Client: The target is the 16S rRNA processing protein RimM from a Bacillota bacterium: MEKITISRPVVWKAVVTDRLREELRQELKLAINRLEMEIQQLEFQSKRVLPELERQNLKRAVEMRQQIEEEKHKRRQALERLTQQMQDVDRLETGEEIARGTLDSWIEVSVGDDFSAKLYAEIVTKDDKVIELREGRPEA

The starting design is an antibody Fv: VH: QVQLQQPGTELVKPGASVKLSCKASGYTFTDYVMHWVKQRPGQGLEWIGHIYPYFDETNYNEKFKRMATLTVDKSSSTAYMQLSSLTSEDSAVYYCARTFVFSYVYMDYWGQGTSVTVSS VL: EIQMTQTTSSLSASLGDRVTISCRASQDIFYFLNWYQQKPDGTVKLLIYYAENLESGVPSRFSGSGSGTDYSLTISNLEQEDIATYFCQQAYWRTSTFGGGTKLEIK

Predicted starting complex, target first:
Amino acid sequence: MEKITISRPVVWKAVVTDRLREELRQELKLAINRLEMEIQQLEFQSKRVLPELERQNLKRAVEMRQQIEEEKHKRRQALERLTQQMQDVDRLETGEEIARGTLDSWIEVSVGDDFSAKLYAEIVTKDDKVIELREGRPEA
Amino acid sequence: QVQLQQPGTELVKPGASVKLSCKASGYTFTDYVMHWVKQRPGQGLEWIGHIYPYFDETNYNEKFKRMATLTVDKSSSTAYMQLSSLTSEDSAVYYCARTFVFSYVYMDYWGQGTSVTVSS
Amino acid sequence: EIQMTQTTSSLSASLGDRVTISCRASQDIFYFLNWYQQKPDGTVKLLIYYAENLESGVPSRFSGSGSGTDYSLTISNLEQEDIATYFCQQAYWRTSTFGGGTKLEIK
């Protein structure tokens, strides 16, 4: 066997532009809206179910109300984190590179390769266009 | 104490159907959505679908929509998944797992899984 | 559809070690990330929900972190009972998906 294919993560970085800021804001707004809708759904369904349950079994109704409030609290905690991310987007400087995440890639490794140099890569985008591909560890 | 009881094994011939059960106890069955999850040997987990027993409402992963049918029997607090037209790729462990009725995010209790083997 | 990747399929560590298991999403999932433990006998339980919140009854040596597309589960002070396979799950879209799992062994 002279070569083998292995998987490697590729860091995706994006250059901050006005367009990227607006895209990030829209994505965060969708996630925030989803959590707000989940809280509203918990409220709506609790109003449908709890009055009848209270008439049938008060202990059970108290337990269900407590569980509904805990589920709402969990979502409010997640909302706080997303709200902070929205503020962080406002502080981004145009032209800086930010990490958007990682992608999977597959590479061929051959006998004689510099193995450590092959394990690190970055893709840099600006407004959805790849502007740079980097391989090997960044220099200190 | 919440329990989701599943039979341990099922042996099925190719092309046949199987109906898997998940008997719930220790909680009010209609307060939780029941999910089904597939795990092939040595592989990760795949979400198949869920059923909300209060309204008999189902939602399926499109990948499984043609072969899986989810039902419930509220009187016995039992959820069922029927799998049809089985092939060897359907040999897997099938789990049931629950989420709180207004939450579809995380599964707090799981059954032990039913190992389905499809062989001629 | 959102792909979840756990690139490390198997990990060996010693008792008392601090272990970190990574999970990556193909797009931002905004903390809609859960962690599950599958014991060798097949038993599965929830450890972490919304990326960093510890489920009731889970030992405090488990913690979750991350944001965007990159998340991790950390086990401090590894114990024998922690031999298991660990799965991440995205729940941002209703058709949720799981990572391939990371099998943790004690050497």
């Amino acid at each position: 066997m002279e070569k083998i294919t292995i998987s490697r993560p590729v860091v995706w970085k994006a250059v901050v532009t006005d367009r990227l800021r607006e895209e990030l804001r829209q994505e965060l707004k969708l996630a925030i809206n989803r959590l707000e809708m989940e809280i509203q759904q918990l409220e709506f369904q609790s109003k449908r179910v709890l009055p009848e349950l209270e008439r049938q079994n008060l202990k059970r109704a108290v337990e269900m109300r407590q569980q509904i409030e805990e589920e709402k609290h969990k979502r409010r905690q997640a909302l706080e984190r997303l709200t902070q991310q929205m503020q962080d987007v406002d502080r981004l400087e145009t032209g800086e590179e930010i990490a958007r995440g990682t992608l999977d890639s597959w590479i061929e490794v051959s006998v004689g390769d510099d193995f450590s140099a092959k394990l690190y890569a970055e893709i840099v985008t600006k407004d959805d266009k790849v502007i740079e591909l980097r391989e090997g560890r960044p220099e200190a | 104490q919440v329990q989701l009881q599943q039979p341990g094994t099922e042996l099925v011939k190719p092309g046949a159907s199987v109906k898997l059960s998940c008997k719930a106890s220790g909680y009010t069955f209609t307060d939780y959505v029941m999910h089904w999850v597939k795990q092939r040997p040595g592989q990760g987990l795949e979400w198949i679908g869920h059923i909300y027993p209060y309204f008999d409402e189902t939602n399926y992963n499109e990948k499984f929509k043609r072969m899986a049918t989810l039902t419930v029997d509220k009187s016995s607090s039992t959820a069922y998944m029927q799998l049809s037209s089985l092939t060897s790729e359907d040999s897997a462990v099938y789990y049931c797992a629950r989420t709180f009725v207004f939450s579809y995010v995380y599964m707090d209790y799981w059954g032990q899984g039913t190992s389905v083997t499809v062989s001629s | 559809e959102i792909q979840m990747t756990q690139t490390t399929s198997s990990l060996s560590a010693s008792l008392g070690d601090r272990v970190t298991i990574s999970c990556r999403a193909s797009q931002d999932i905004f903390y809609f990330l859960n962690w599950y433990q599958q014991k060798p006998d097949g038993t599965v339980k929830l450890l972490i929900y919304y990326a960093e919140n510890l489920e009731s009854g889970v030992p405090s040596r488990f913690s979750g972190s991350g944001s965007g597309t990159d998340y991790s589960l950390t086990i401090s002070n590894l114990e024998q009972e922690d031999i298991a396979t660990y799965f991440c799950q995205q729940a941002y879209w209703r058709t949720s998906t799981f990572g391939g799992g990371t099998k943790l062994e004690i050497k």

How does it sit?

Consultant: Mainly against the target's helices. VH F100 rests on target Q67, I68 and E71, and VH D31 forms a salt bridge with target R60. VL F30, Y31, F32 and Y50 cover a patch including target L28, A31, L35 and L82. Numbering is sequential along each chain. Every structure and binding outcome here is computed, not measured.

Client: Quick sanity check on VL Y31->E/Y50->Q: gain, loss, or wash?

Consultant: A predicted loss. VL Y31 lies against target R81, L82 and Q85, while VL Y50 covers L35 and R75 and hydrogen-bonds to E38. The variant cannot be placed reliably. Losing aromatic surface probably matters, but the two changes cannot be separated.

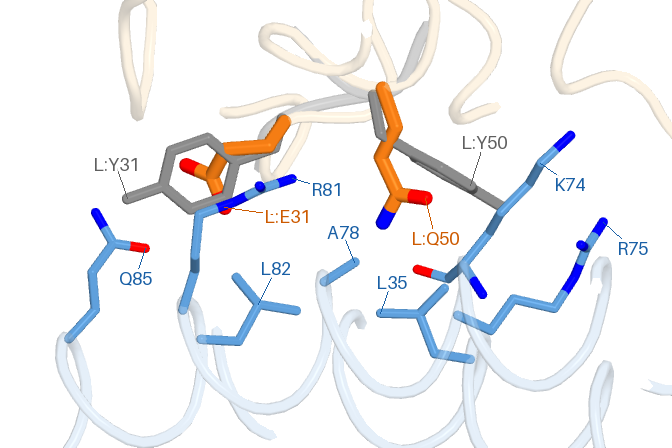
VL Y31->E/Y50->Q overlaid on the earlier pose near target L35, R75, R81 and L82, with old side chains gray, new ones orange and target residues blue. The close-ups each come from a single predicted structure, whose polar contacts are dashed; only those that persist from model to model count as bonds in the text.

Client: If the binder carried VH V105->Y, would its binding get stronger?

Consultant: No, predicted binding stays about the same. Valine only grazes target R34, E38 and R75, and tyrosine only grazes R34. VH F102 gains contact with target I68, but VH S103 and Y106 lose hydrogen bonds to R75 and E71. The parent sequence stays.

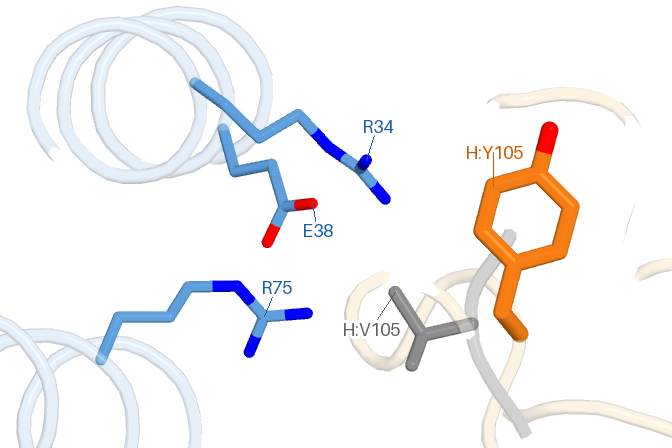
VH V105->Y beside target R34, E38 and R75.

Client: Would VL W93->F help or hurt the interaction?

Consultant: It is predicted to help, and joins the parent sequence. Tryptophan just brushes target R34 and phenylalanine makes no lasting contact, so the benefit may be indirect. As contacts rearrange, VL F30 trades target L28 for L30, VL Y31 picks up L28, and VL Y50 gains a hydrogen bond to R75.

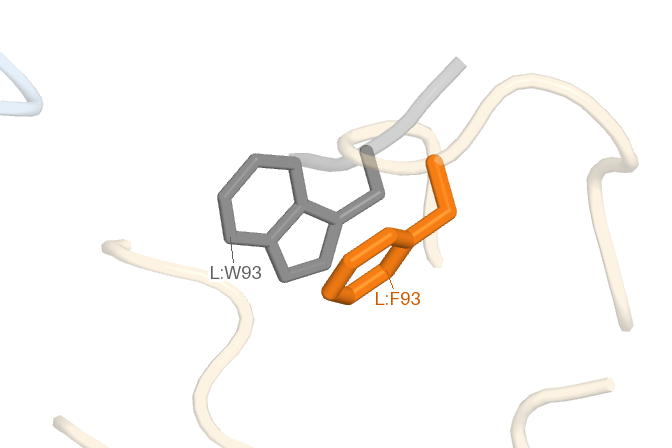
VL W93->F, with no target residue near enough to draw.

Client: Categorise VH Y104->T/VL E52->D: affinity-enhancing, affinity-reducing, or affinity-neutral.

Consultant: Affinity-enhancing in the predictions, so both carry forward. Neither residue at VH 104 holds onto the target. The shorter acid at VL 52 keeps the salt bridge with target R81 but drops a hydrogen bond to Q85. These contacts don't explain the gain, and neither change can take the credit alone.

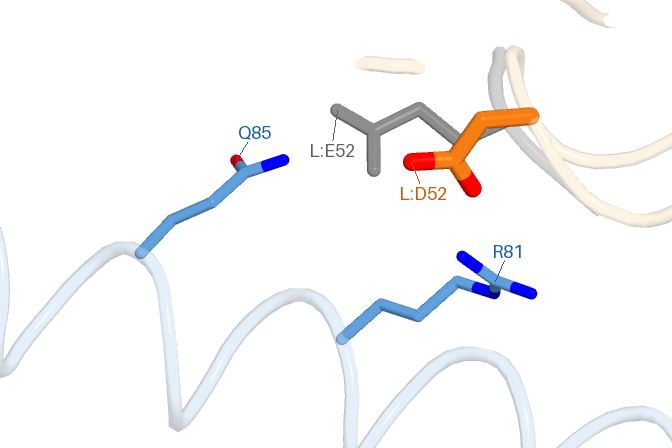
VL E52->D beside target R81 and Q85.

Client: Is VH S103->D a neutral change as far as binding goes?

Consultant: No, it is predicted to be strongly detrimental. Serine hydrogen-bonds to target R75. Aspartate might seem a natural partner for arginine, but it ends up near target E38, and the binder shifts. Repulsion between the acids is the likely cause.

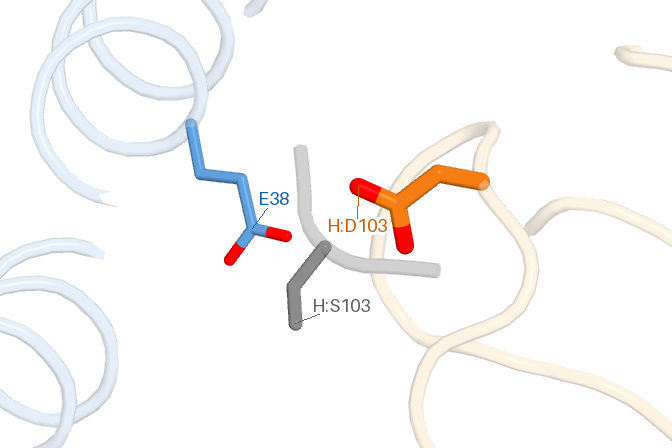
VH S103->D near target E38, with the old binder overlaid on the new pose.

Client: VH D31->F: gain, loss, or wash?

Consultant: A large predicted loss. Aspartate pairs with target R60 and touches M64, whereas the phenylalanine variant finds no dependable pose. A ring cannot replace that charge pairing, which suggests the salt bridge helps anchor VH.

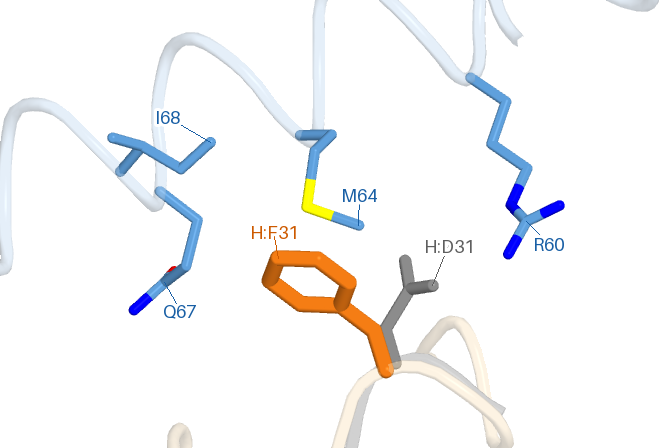
VH D31->F overlaid on the earlier pose near target R60, M64, Q67 and I68.

Client: With VL N53->E, would binding get stronger?

Consultant: No, it is expected to weaken sharply. Asparagine sits against target A78, while glutamate only skims Q77 and A78. VL Y49 also loses its hydrogen bond to target Q77, and VL E55 its salt bridge with K74. A longer, charged side chain seems to unsettle this stretch.

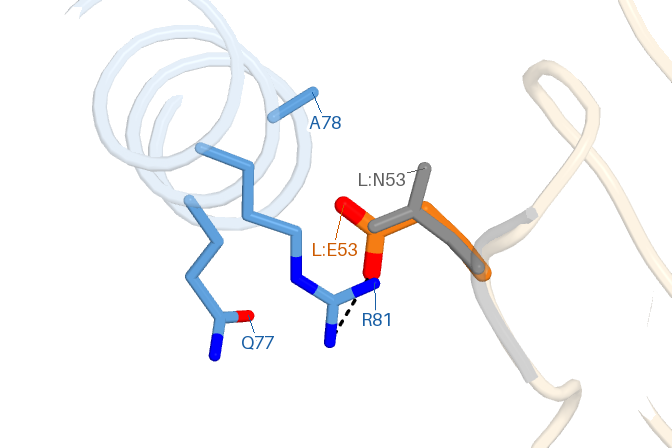
VL N53->E near target Q77, A78 and R81, with the old binder overlaid on the new pose.

Client: Would VL D28->E/Y50->H help or hurt?

Consultant: Hurt, and badly, by prediction. The change at VL 28 relieves a close approach to the like-charged target E27. But histidine at VL 50 gives up tyrosine's contacts with target L35, E38, R75 and A78, instead touching K74 and making a backbone hydrogen bond with R81. I suspect the histidine, though this step doesn't isolate it.

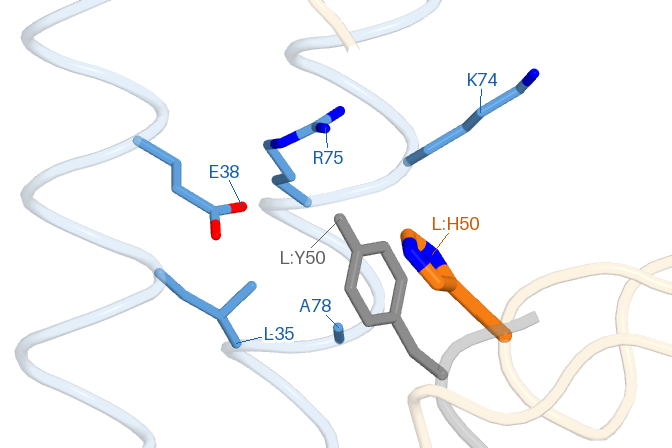
VL Y50->H among target L35, E38, K74, R75 and A78.

Client: How would you categorise VL A91->G for affinity?

Consultant: As affinity-reducing, in the model. Alanine makes a backbone hydrogen bond with target R34, and glycine keeps no steady contact. Since the bond needs no side chain, glycine's flexibility may be letting the loop drift out of position.

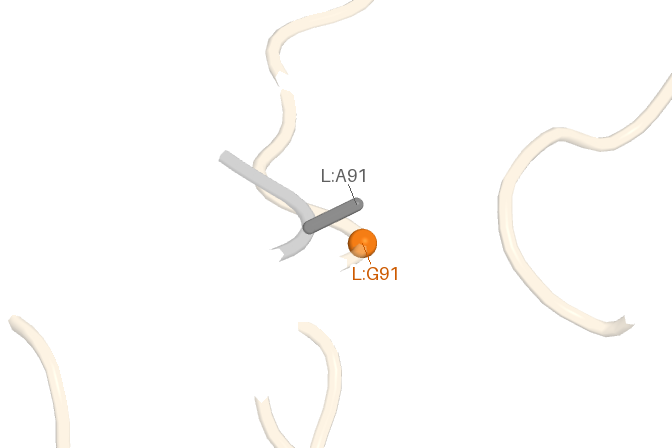
VL A91->G, with no target residue close enough to show.

Client: Is VL Y50->G neutral?

Consultant: No, the prediction is highly detrimental. Tyrosine lies against target L35, R75 and A78 and hydrogen-bonds to E38 and R75. Glycine loses all that, scarcely reaching R81, and the binder moves. The side chain appears to hold the pose in place.

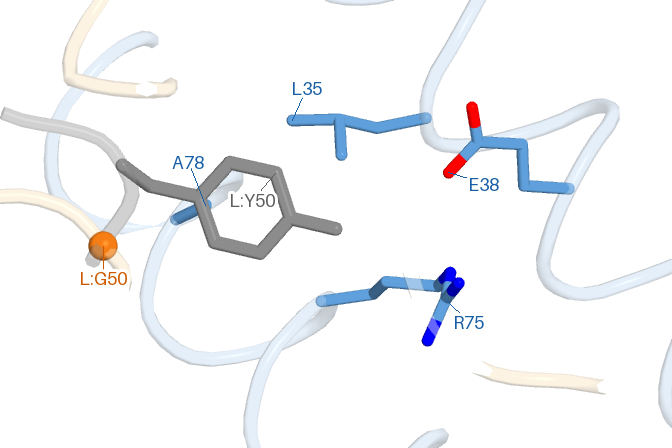
VL Y50->G near target L35, E38, R75 and A78.

Client: Quick check on VH F100->D: gain, loss, or wash?

Consultant: A heavy loss, as computed. Phenylalanine spans target M64, Q67, I68 and E71. Aspartate touches only E71, another acid, so it probably adds repulsion while abandoning hydrophobic contact.

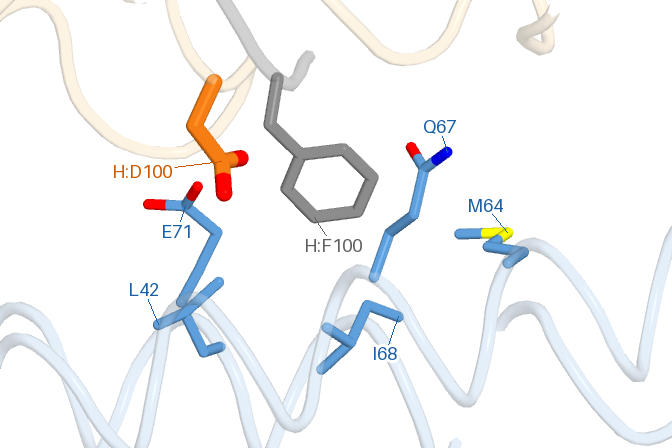
VH F100->D among target L42, M64, Q67, I68 and E71.

Client: If the binder carried VL Y50->L, would it bind more strongly?

Consultant: No, predicted binding weakens instead, though less than with glycine. Leucine keeps contact with target L35 and A78 but cannot hydrogen-bond to E38 or R75. Together with the glutamine, histidine and glycine variants, this suggests the site wants both nonpolar bulk and tyrosine's far-reaching hydroxyl.

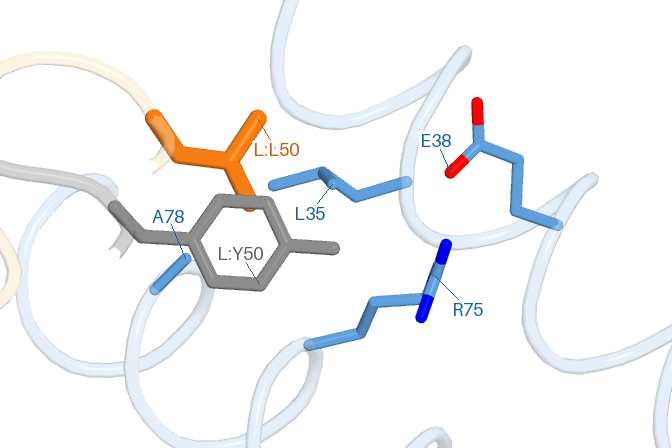
VL Y50->L near target L35, E38, R75 and A78.

Client: Does VL F30->Y help or hurt?

Consultant: It helps in the predictions and enters the parent sequence. Phenylalanine touches target L30 and A31, while tyrosine touches E27 and L30. VL Y31 now reaches target E27 too, and VL D28 no longer crowds that acid. A more polar ring may suit this charged edge, although the new tyrosine shows no hydrogen bond to the target.

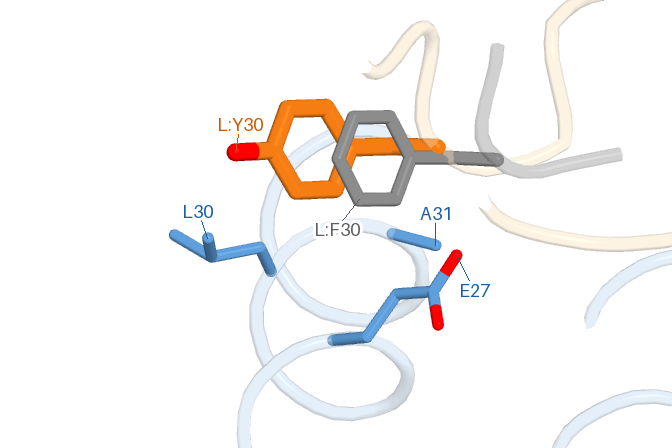
VL F30->Y beside target E27, L30 and A31.

Client: Categorise VL Y31->L: enhancing, reducing, or neutral.

Consultant: Strongly affinity-reducing, as modelled. Tyrosine bridges target E27, L28, A31 and L82, whereas leucine meets only R81 and L82. The pose shifts, and VH S103 loses its hydrogen bond to target E71. Hydrophobicity alone seems insufficient, and a broad ring would also account for the earlier glutamate variant faring poorly.

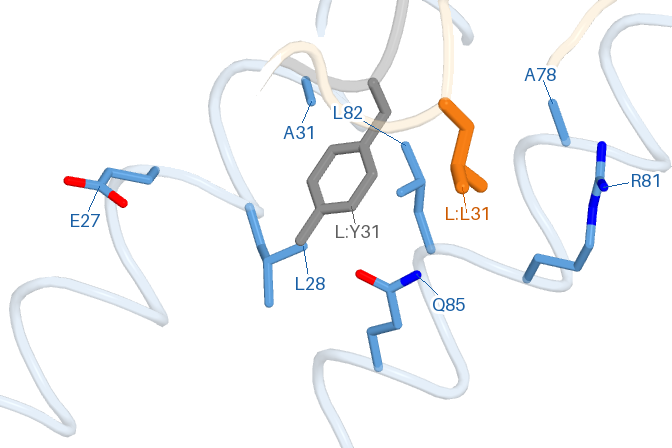
VL Y31->L among target E27, L28, A31, R81 and L82.

Client: Is VL Y30->F/Y92->N a neutral change?

Consultant: No, it is predicted to be very detrimental. VL Y30 contacts target E27 and L30, and VL Y92 lies against R34 and makes a backbone hydrogen bond with it. The variant has no trustworthy pose. Earlier designs settle with phenylalanine at VL 30, which points to the change at VL 92, though the reversal may contribute.

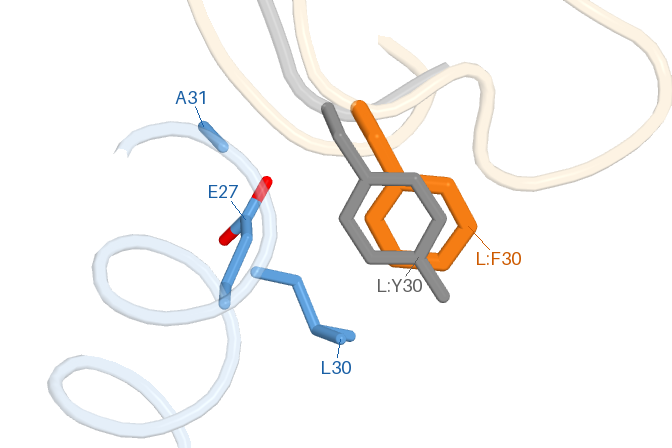
VL Y30->F overlaid on the earlier pose near target E27, L30 and A31.

Client: Which design comes out best?

Consultant: The one carrying VH Y104->T and VL F30->Y/E52->D/W93->F. It is predicted to bind far better than the start, with moderate confidence in the modelled interface.

Its sequence is: VH: QVQLQQPGTELVKPGASVKLSCKASGYTFTDYVMHWVKQRPGQGLEWIGHIYPYFDETNYNEKFKRMATLTVDKSSSTAYMQLSSLTSEDSAVYYCARTFVFSTVYMDYWGQGTSVTVSS VL: EIQMTQTTSSLSASLGDRVTISCRASQDIYYFLNWYQQKPDGTVKLLIYYADNLESGVPSRFSGSGSGTDYSLTISNLEQEDIATYFCQQAYFRTSTFGGGTKLEIK

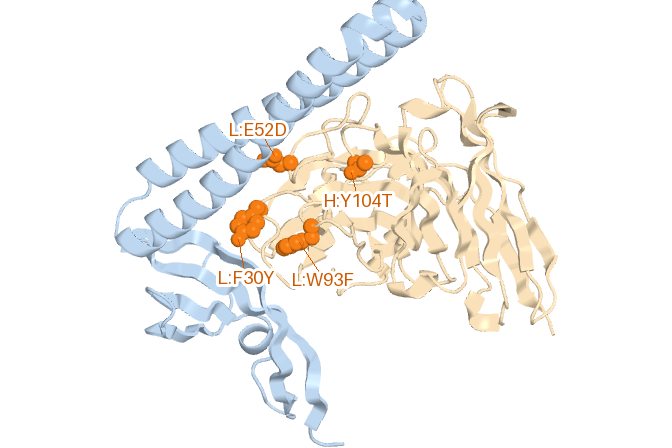
The final complex, with the target pale blue, the binder pale orange and side chains that differ from the start as orange spheres.

Client: So what does this target want from a binder?

Consultant: The predictions favor aromatic rings across its helices: VH F100 on target M64 and I68, VL Y31 on L28, A31 and L82, and VL Y50 on L35 and A78, hydrogen-bonding to E38 and R75. They also favor tyrosine at VL 30 beside target E27, phenylalanine over tryptophan at VL 93, and keeping VL A91 and probably Y92 against target R34.

Acids suit places where they meet an arginine, as VH D31 does with target R60 and VL D52 with R81. Small neutral polar residues suit VH 103 and VL 53. The predictions argue against acids at VH 100, VH 103 or VL 53, against glycine at VL 91, and against trading the tyrosines at VL 31 and 50 for smaller side chains.